# Fitting an antibody to a helix-turn-helix regulator

This site asks a binder to handle several kinds of chemistry at once: a helix bearing arginine and other polar side chains, a loop with exposed backbone, and a patch of aromatic rings. The target is a helix-turn-helix transcriptional regulator from Mycobacteriales, possibly one domain of it, and the binder is an antibody Fv.

Target sequence: MSGNGLIAAPALAQEFGVTVQRLATWRHQGVGPAYVKVGRLVRYRREDVDAWLDAQTVETAGGAA

Starting antibody: VH: QVQLQQSGPEVVKPGASVKMSCKASGYTFTKYETHWVRQKPGQGLDWIGYIYPDEGATDYDEKFKGKATLTSDTSTSTAYMELSSLRSEDTAVYYCARGLEDFIPEDTFEYWGQGTLVTVSS VL: DIVMTQSPDSLAVSLGERVTMNCKSSQSVLSKAFKRNFLAWYQQKPGQSPKLLIYWASRRASGVPDRFSGSGSGTDFTLTISSVQAEDVAVYYCQQFFGKTTFGGGTKLEIK

The two are predicted to dock like this:
């Protein structure tokens, strides 16, 4: 487990290309990446984001650039 | 199999409100966003917003905040849009739409309702 | 807000001709996390609801004929119809969904 950066929700939303509101909805519905709570703060671990993205990946279309 | 059946056309006077419906069938309504899109006569498509029915989470294009209100009734698998303080420039066809199966984000609209024509006339 | 600009506004071609139409976004619609351009194309025939043609810039939706193809990346995108058929008379819209969805103004295709 290299890297020690927890990712804040606004930064992750930008990486995904979704709104912060949509990312929050995904958390509540249990459909987005795993996250950690530190008090009221929501943070994401890179490894959990990567694992979730791997589960979402579909190998049926040409990729972006 | 997936269907979005919209309510019939409305003719209203300026200043009125209208509430239209979009009844979903053929899928689990609470698992998908329902999006709304406006098309003025002879013009293009304007995204209005969406609702995620499970909790009623919504988001709107800025120009529709205060104009459109999105709600849903999960017991009837129906999404609603209310338009308030209608003016002649609000005359348009209003569509509901749903994205592709298991697609994230849900903005690739594979399924569309037939549209509800709202006519605002004095 | 990401502004989508389509060109040309309209064009008229003969049956069987190759058609190219363009869509430009005011900023990149490439999702770095998903490695996909968050861009779609729709066809709308007179009196009908829009129909999804292309998503992720280049992926044809189910049931869409092979003559339709999409290309481009970042901010510049192209829809191509390799051999126009009579039933292709429609308005074509691009859409970005990076953040909040917006649509282009449309390109109207007519047959001469």
């Amino acid at each position: 487990m290299s890297g020690n950066g927890l990712i804040a929700a606004p930064a992750l939303a930008q990486e995904f290309g979704v709104t912060v509101q949509r990312l929050a909805t995904w958390r509540h519905q249990g459909v987005g990446p795993a996250y950690v709570k530190v008090g009221r703060l929501v943070r994401y671990r890179r490894e959990d984001v990567d694992a979730w993205l791997d589960a979402q990946t579909v190998e049926t279309a040409g990729g972006a650039a | 199999q997936v269907q979005l059946q919209q309510s019939g056309p409305e003719v209203v006077k300026p200043g009125a409100s209208v509430k239209m419906s979009c009844k979903a069938s053929g899928y689990t309504f609470t698992k998908y966003e329902t999006h709304w899109v406006r098309q003025k006569p002879g013009q293009g498509l304007d995204w209005i917003g969406y609702i995620y029915p499970d909790e009623g989470a919504t988001d709107y294009d800025e120009k529709f905040k205060g104009k459109a209100t999105l709600t849903s009734d999960t017991s009837t698998s129906t999404a609603y849009m209310e338009l308030s303080s209608l003016r002649s420039e609000d005359t348009a066809v209003y569509y509901c739409a749903r994205g592709l199966e298991d697609f994230i984000p849900e903005d690739t609209f594979e399924y569309w309702g037939q549209g509800t024509l709202v006519t605002v006339s004095s | 807000d990401i502004v989508m600009t389509q060109s040309p506004d309209s064009l008229a071609v003969s049956l069987g001709e190759r058609v190219t139409m363009n869509c430009k976004s005011s900023q990149s619609v490439l999702s770095k996390a998903f490695k996909r351009n968050f861009l779609a194309w729709y066809q709308q025939k007179p009196g009908q609801s829009p129909k999804l043609l292309i998503y992720w810039a280049s992926r044809r939706a189910s049931g869409v004929p092979d003559r339709f193809s999409g290309s481009g990346s970042g901010t510049d995108f192209t829809l191509t119809i390799s051999s126009v058929q009579a039933e292709d008379v429609a308005v074509y819209y691009c859409q970005q969904f990076f953040g909040k969805t917006t649509f282009g103004g449309g390109t109207k295709l007519e047959i001469k």

All structures and binding changes are computed from a model's view of each variant's interface, not measured. Numbering is sequential along each chain. Antibody residues carry HC (heavy chain) or LC (light chain), and unlabelled residues are the target's. Each variant is compared with the baseline, the best design so far.

## The heavy-chain loops

What does HC E33S/Y52G/T58E do in CDR-H1 and CDR-H2?

Prediction: Computed binding goes down. HC Glu33 gives up its salt bridge to Arg22, and its serine replacement hydrogen-bonds to Gln29. Glycine removes the HC Tyr52 ring that lay against Thr25 and Gln29, while HC Glu58 only grazes the target. A new salt bridge from HC Glu106 to Arg22 apparently cannot compensate.

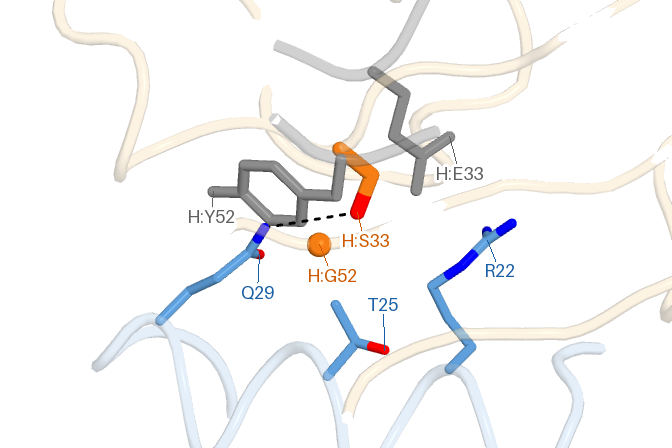
HC Y52G and E33S near Arg22, Thr25 and Gln29, with old side chains gray, new ones orange and target residues blue. Throughout, dashed lines are the polar contacts of just the one model drawn; some don't hold up in repeat predictions, and the text doesn't count them.

How does HC Y50R/D59G with LC F98I fare?

Prediction: It underperforms badly in silico, with no reliable pose. In the baseline, HC Tyr50 skirts Arg22, HC Asp59 meets Gln21 and LC Phe98 covers Gly17. Repulsion between the two arginines is plausible, but no mutation is tested alone.

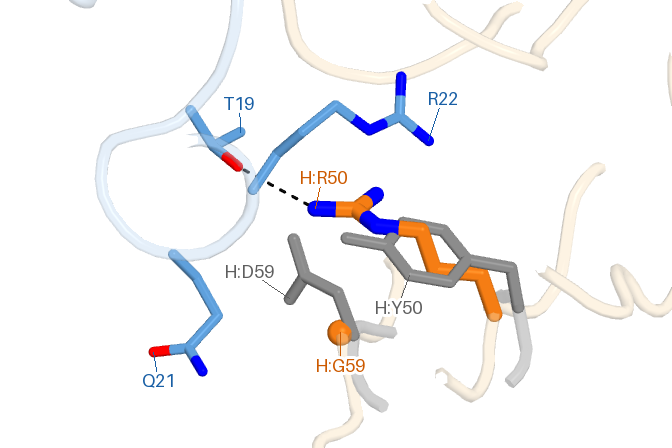
HC Y50R and D59G with Thr19, Gln21 and Arg22.

What about HC E106Q in CDR-H3?

Prediction: This mutation is predicted to strengthen binding and enters the baseline. It removes a negative charge from an acidic loop, but glutamate and glutamine both merely brush Arg22, so the contacts do not explain the gain.

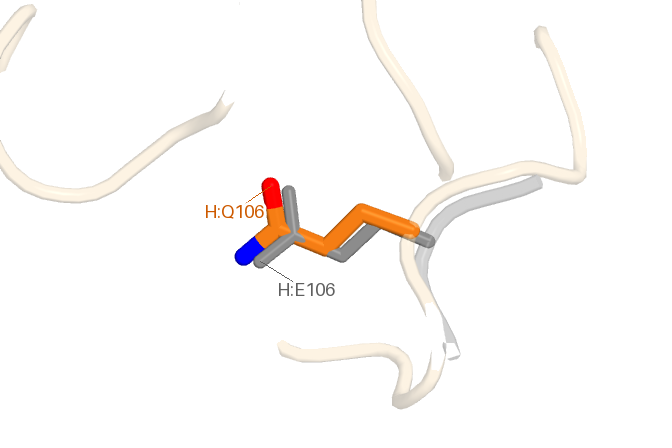
HC E106Q, with no target residue close enough to draw.

## Around the Gly17 loop

What happens with LC G99H in CDR-L3?

Prediction: Computed binding falls sharply, and no dependable pose emerges. LC Gly99 forms a backbone-to-backbone hydrogen bond with Gly17. So close an approach probably leaves no room for histidine, or needs a backbone shape that favors glycine.

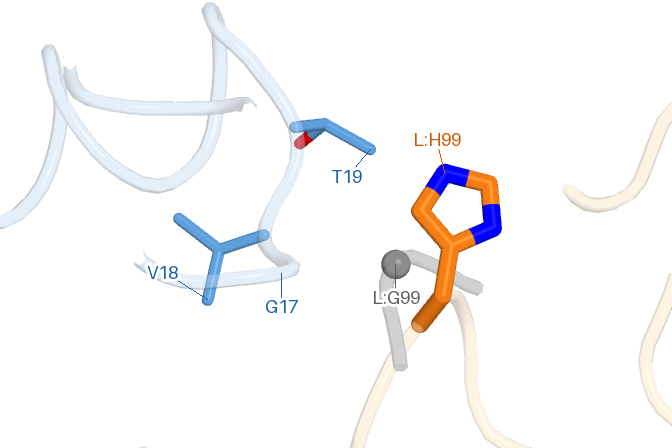
LC G99H beside Gly17, Val18 and Thr19.

How does HC P105D with LC S31Y/F34I compare?

Prediction: Binding is predicted to weaken greatly, and the model cannot settle on a placement. The mutations replace HC Pro105 against Arg22, the LC Ser31 hydroxyl bonded to the Phe16 backbone, and the LC Phe34 ring against Phe16, Trp52 and Leu53. Any could contribute.

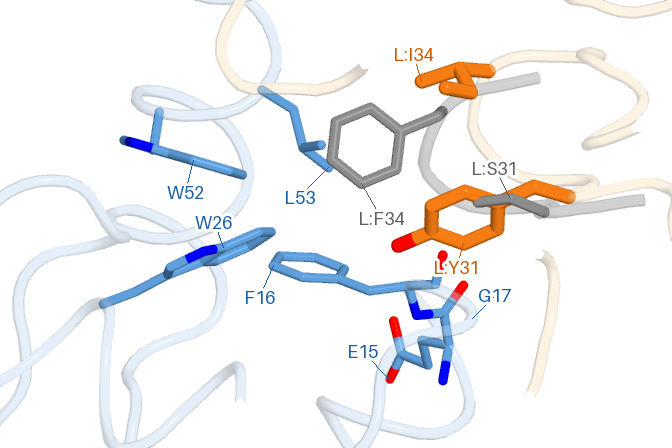
LC S31Y and F34I, laid onto the earlier pose, near Phe16, Trp52 and Leu53.

And HC E55Y with LC S31V/K100S?

Prediction: This variant does far worse in silico and also lacks a trustworthy pose. In the baseline, HC Glu55 rests on His28 and LC Lys100 on Thr19. Valine cannot supply the LC Ser31 hydrogen bond, one possible cause among three mutations.

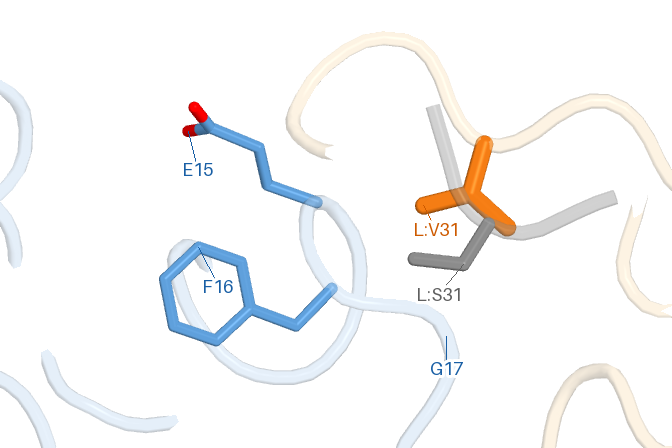
LC S31V next to Glu15, Phe16 and Gly17.

## CDR-H2 and CDR-L1

What follows from HC E55F/A57D/D59E, all in CDR-H2?

Prediction: Computed binding goes up, and all three mutations join the baseline. HC Phe55 extends that position's packing from His28 to Gln29. HC Asp57 keeps alanine's contact with Thr25 and adds hydrogen bonds to His28 and Gln29. The longer HC Glu59 stays on Gln21 and reaches a hydrogen bond with Thr19, and the HC Tyr52 backbone now bonds to Gln29. Carboxylates seem to suit these polar partners, though the credit belongs to the set.

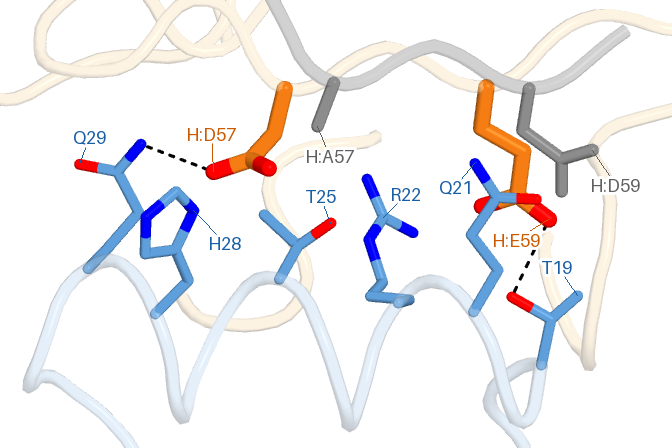
HC A57D and D59E with Thr19, Gln21, Thr25, His28 and Gln29.

What does LC S31K do on its own?

Prediction: It is predicted to weaken binding severely, leaving no credible pose. Serine's short hydroxyl bonds to the Phe16 backbone, a geometry that long, charged lysine probably cannot match. Tyrosine and valine fit the same reading, but lysine isolates the position.

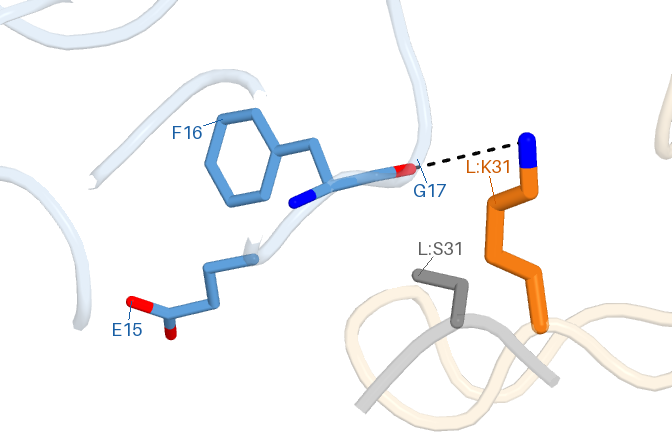
LC S31K beside Glu15, Phe16 and Gly17.

Where does HC Y50E/Y52N/D57H lead?

Prediction: Computed binding drops steeply. HC Glu50 turns packing on Arg22 into a salt bridge, but HC Asn52 loses Gln29, and HC His57 hydrogen-bonds to Gln21 and Thr25 instead of His28 and Gln29. The pose shifts, breaking the bonds from HC Glu59 to Thr19 and LC Lys32 to Glu15. The wider disruption seems to outweigh the new charge pair.

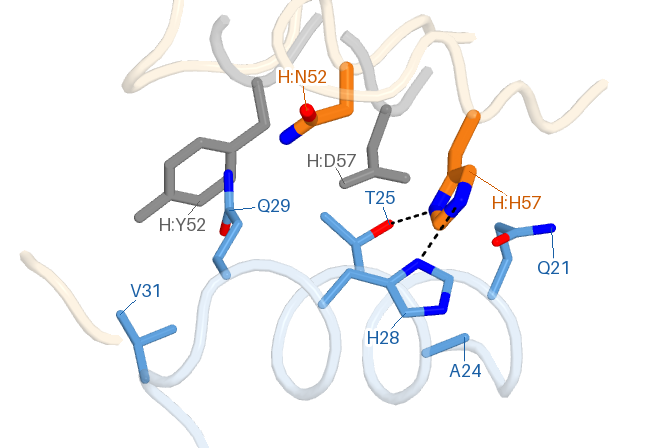
HC D57H and Y52N near Gln21, Thr25, His28 and Gln29.

## The aromatic patch and Arg22

How does HC I104S in CDR-H3 perform?

Prediction: Computed binding is essentially unchanged, and the baseline stays. Isoleucine lies against Trp26 and Trp52, whereas serine hardly reaches Trp26 and Gln56. That hydrophobic contact appears to contribute little.

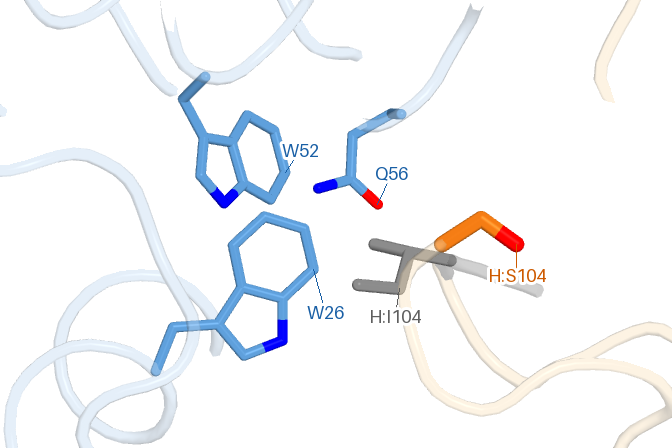
HC I104S with Trp26, Trp52 and Gln56.

What comes of HC E59L with LC F34V/F97Q?

Prediction: The variant underperforms by a wide margin in silico. HC Leu59 still touches Thr19 and Gln21 but cannot hydrogen-bond. LC Val34 falls short of the Phe16, Trp52 and Leu53 patch that phenylalanine covers, and LC position 97 remains marginal. CDR-H3 also loses packing on Trp26 and Arg22. Both the missing ring and the missing bond are plausible causes.

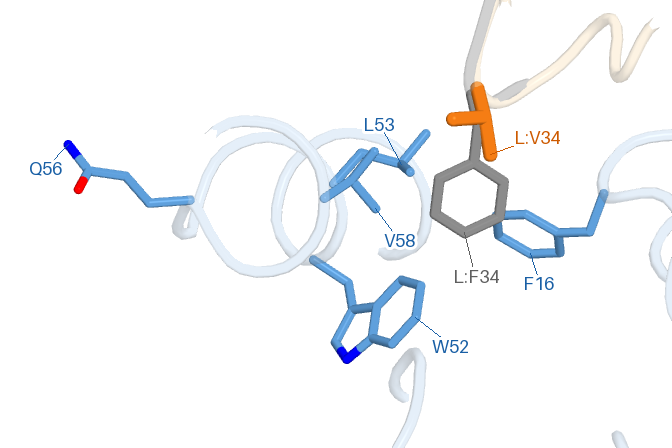
LC F34V near Phe16, Trp52, Leu53 and Val58.

What is the effect of HC D107L?

Prediction: Computed binding goes down a long way. Leucine lies against Arg22 but cannot replace aspartate's salt bridge. HC Tyr50 gains a hydrogen bond to Thr25, while HC Tyr52 loses its bond to Gln29. This single mutation suggests that Arg22 needs a negative partner here.

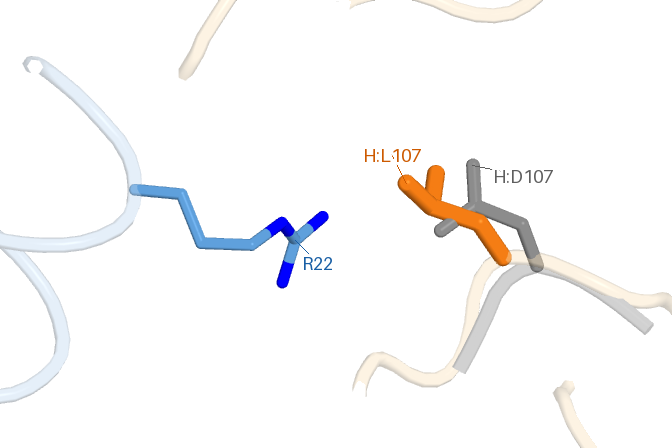
HC D107L beside Arg22.

How about LC A33I in CDR-L1?

Prediction: Binding is predicted to weaken. Both residues make a backbone bond to Glu15 and touch Glu15, Phe16 and Leu53, so the contacts offer no explanation. The branched side chain may crowd the site.

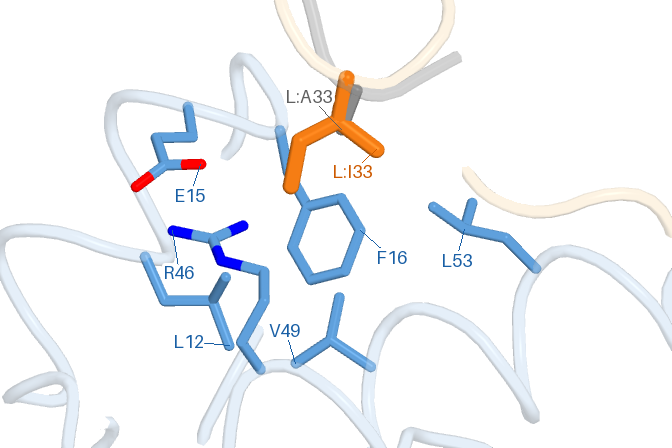
LC A33I with Glu15, Phe16 and Leu53.

## The edges of the interface

What changes with HC F55R?

Prediction: The variant ties with the baseline in silico and is not kept. Arginine preserves the packing on His28 and Gln29 and adds a hydrogen bond to the His28 backbone. A ring seems unnecessary here.

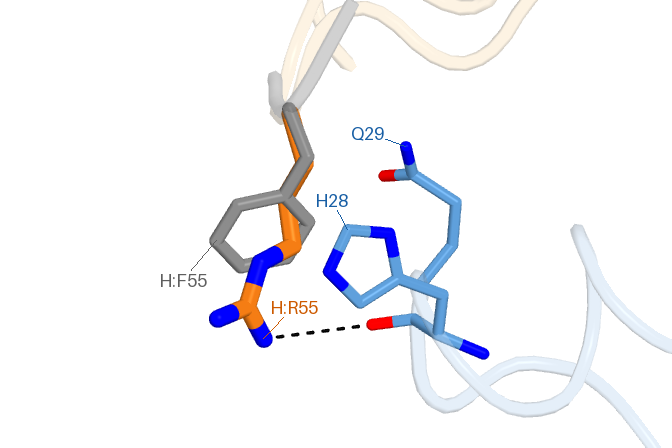
HC F55R against His28 and Gln29.

How does HC Y52F/F55M with LC F97Y turn out?

Prediction: Computed binding holds about level, so the baseline stands. HC Phe52 retains tyrosine's contacts with Thr25 and Gln29, suggesting that the hydroxyl is dispensable. HC Met55 covers His28 and Gln29 as phenylalanine does, and LC Tyr97 still only skims Gly17.

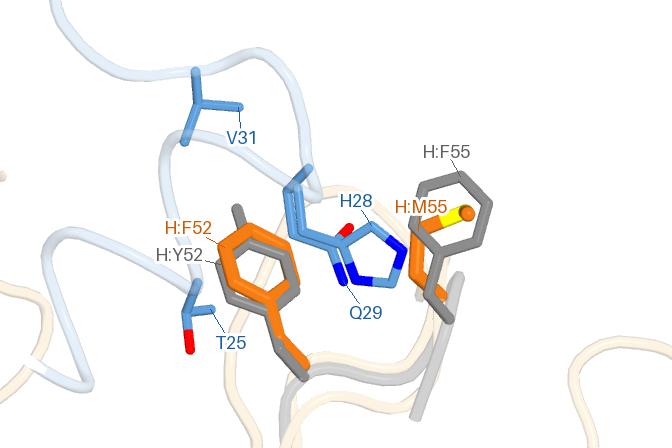
HC Y52F and F55M near Thr25, His28 and Gln29.

What does HC F103L with LC A33S/F98G bring?

Prediction: Computed binding declines heavily. HC Leu103 loses phenylalanine's contact with Ala61, and LC Gly98 removes the ring over Gly17. LC Ser33 still hydrogen-bonds to the Glu15 backbone but stops packing against that residue. HC positions 52, 55 and 57 also lose contacts with Gln29, so the loss cannot be assigned to one mutation.

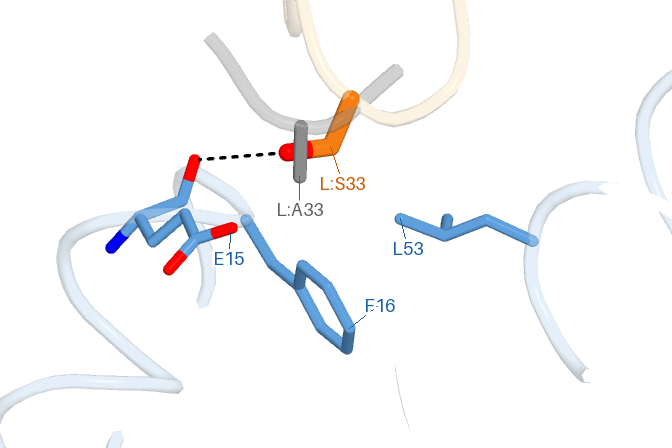
LC A33S beside Glu15, Phe16 and Leu53.

## What the target wants

The best design carries HC E55F/A57D/D59E/E106Q. It far outperforms the start in silico, with a confidently predicted interface.

Final antibody: VH: QVQLQQSGPEVVKPGASVKMSCKASGYTFTKYETHWVRQKPGQGLDWIGYIYPDFGDTEYDEKFKGKATLTSDTSTSTAYMELSSLRSEDTAVYYCARGLEDFIPQDTFEYWGQGTLVTVSS VL: DIVMTQSPDSLAVSLGERVTMNCKSSQSVLSKAFKRNFLAWYQQKPGQSPKLLIYWASRRASGVPDRFSGSGSGTDFTLTISSVQAEDVAVYYCQQFFGKTTFGGGTKLEIK

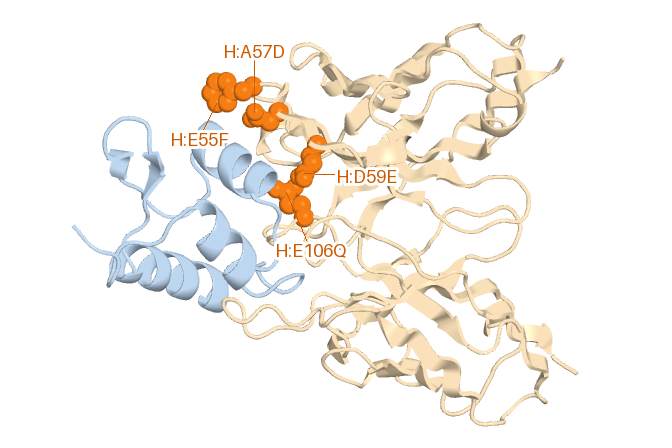
The final complex, with the target pale blue, the antibody pale orange and changed side chains as orange spheres.

The predictions favor acidic partners for Arg22, most clearly HC Asp107, with HC Glu33 alongside. On the same polar face, they favor an aromatic ring at HC position 52 and, as a set, HC Phe55, Asp57 and Glu59. Arginine or methionine also serves at HC position 55, and HC position 104 tolerates serine. At HC position 106, glutamine is preferred to glutamate.

Along Glu15, Phe16 and Gly17, the predictions favor small residues that bond to the target's backbone: LC Ser31, Ala33 and Gly99. The rings of LC Phe34 and Phe98 look worth keeping, although they are only changed alongside other mutations. The clearest things to avoid are bulkier side chains at those three small positions and trading the HC Asp107 charge for hydrophobic contact.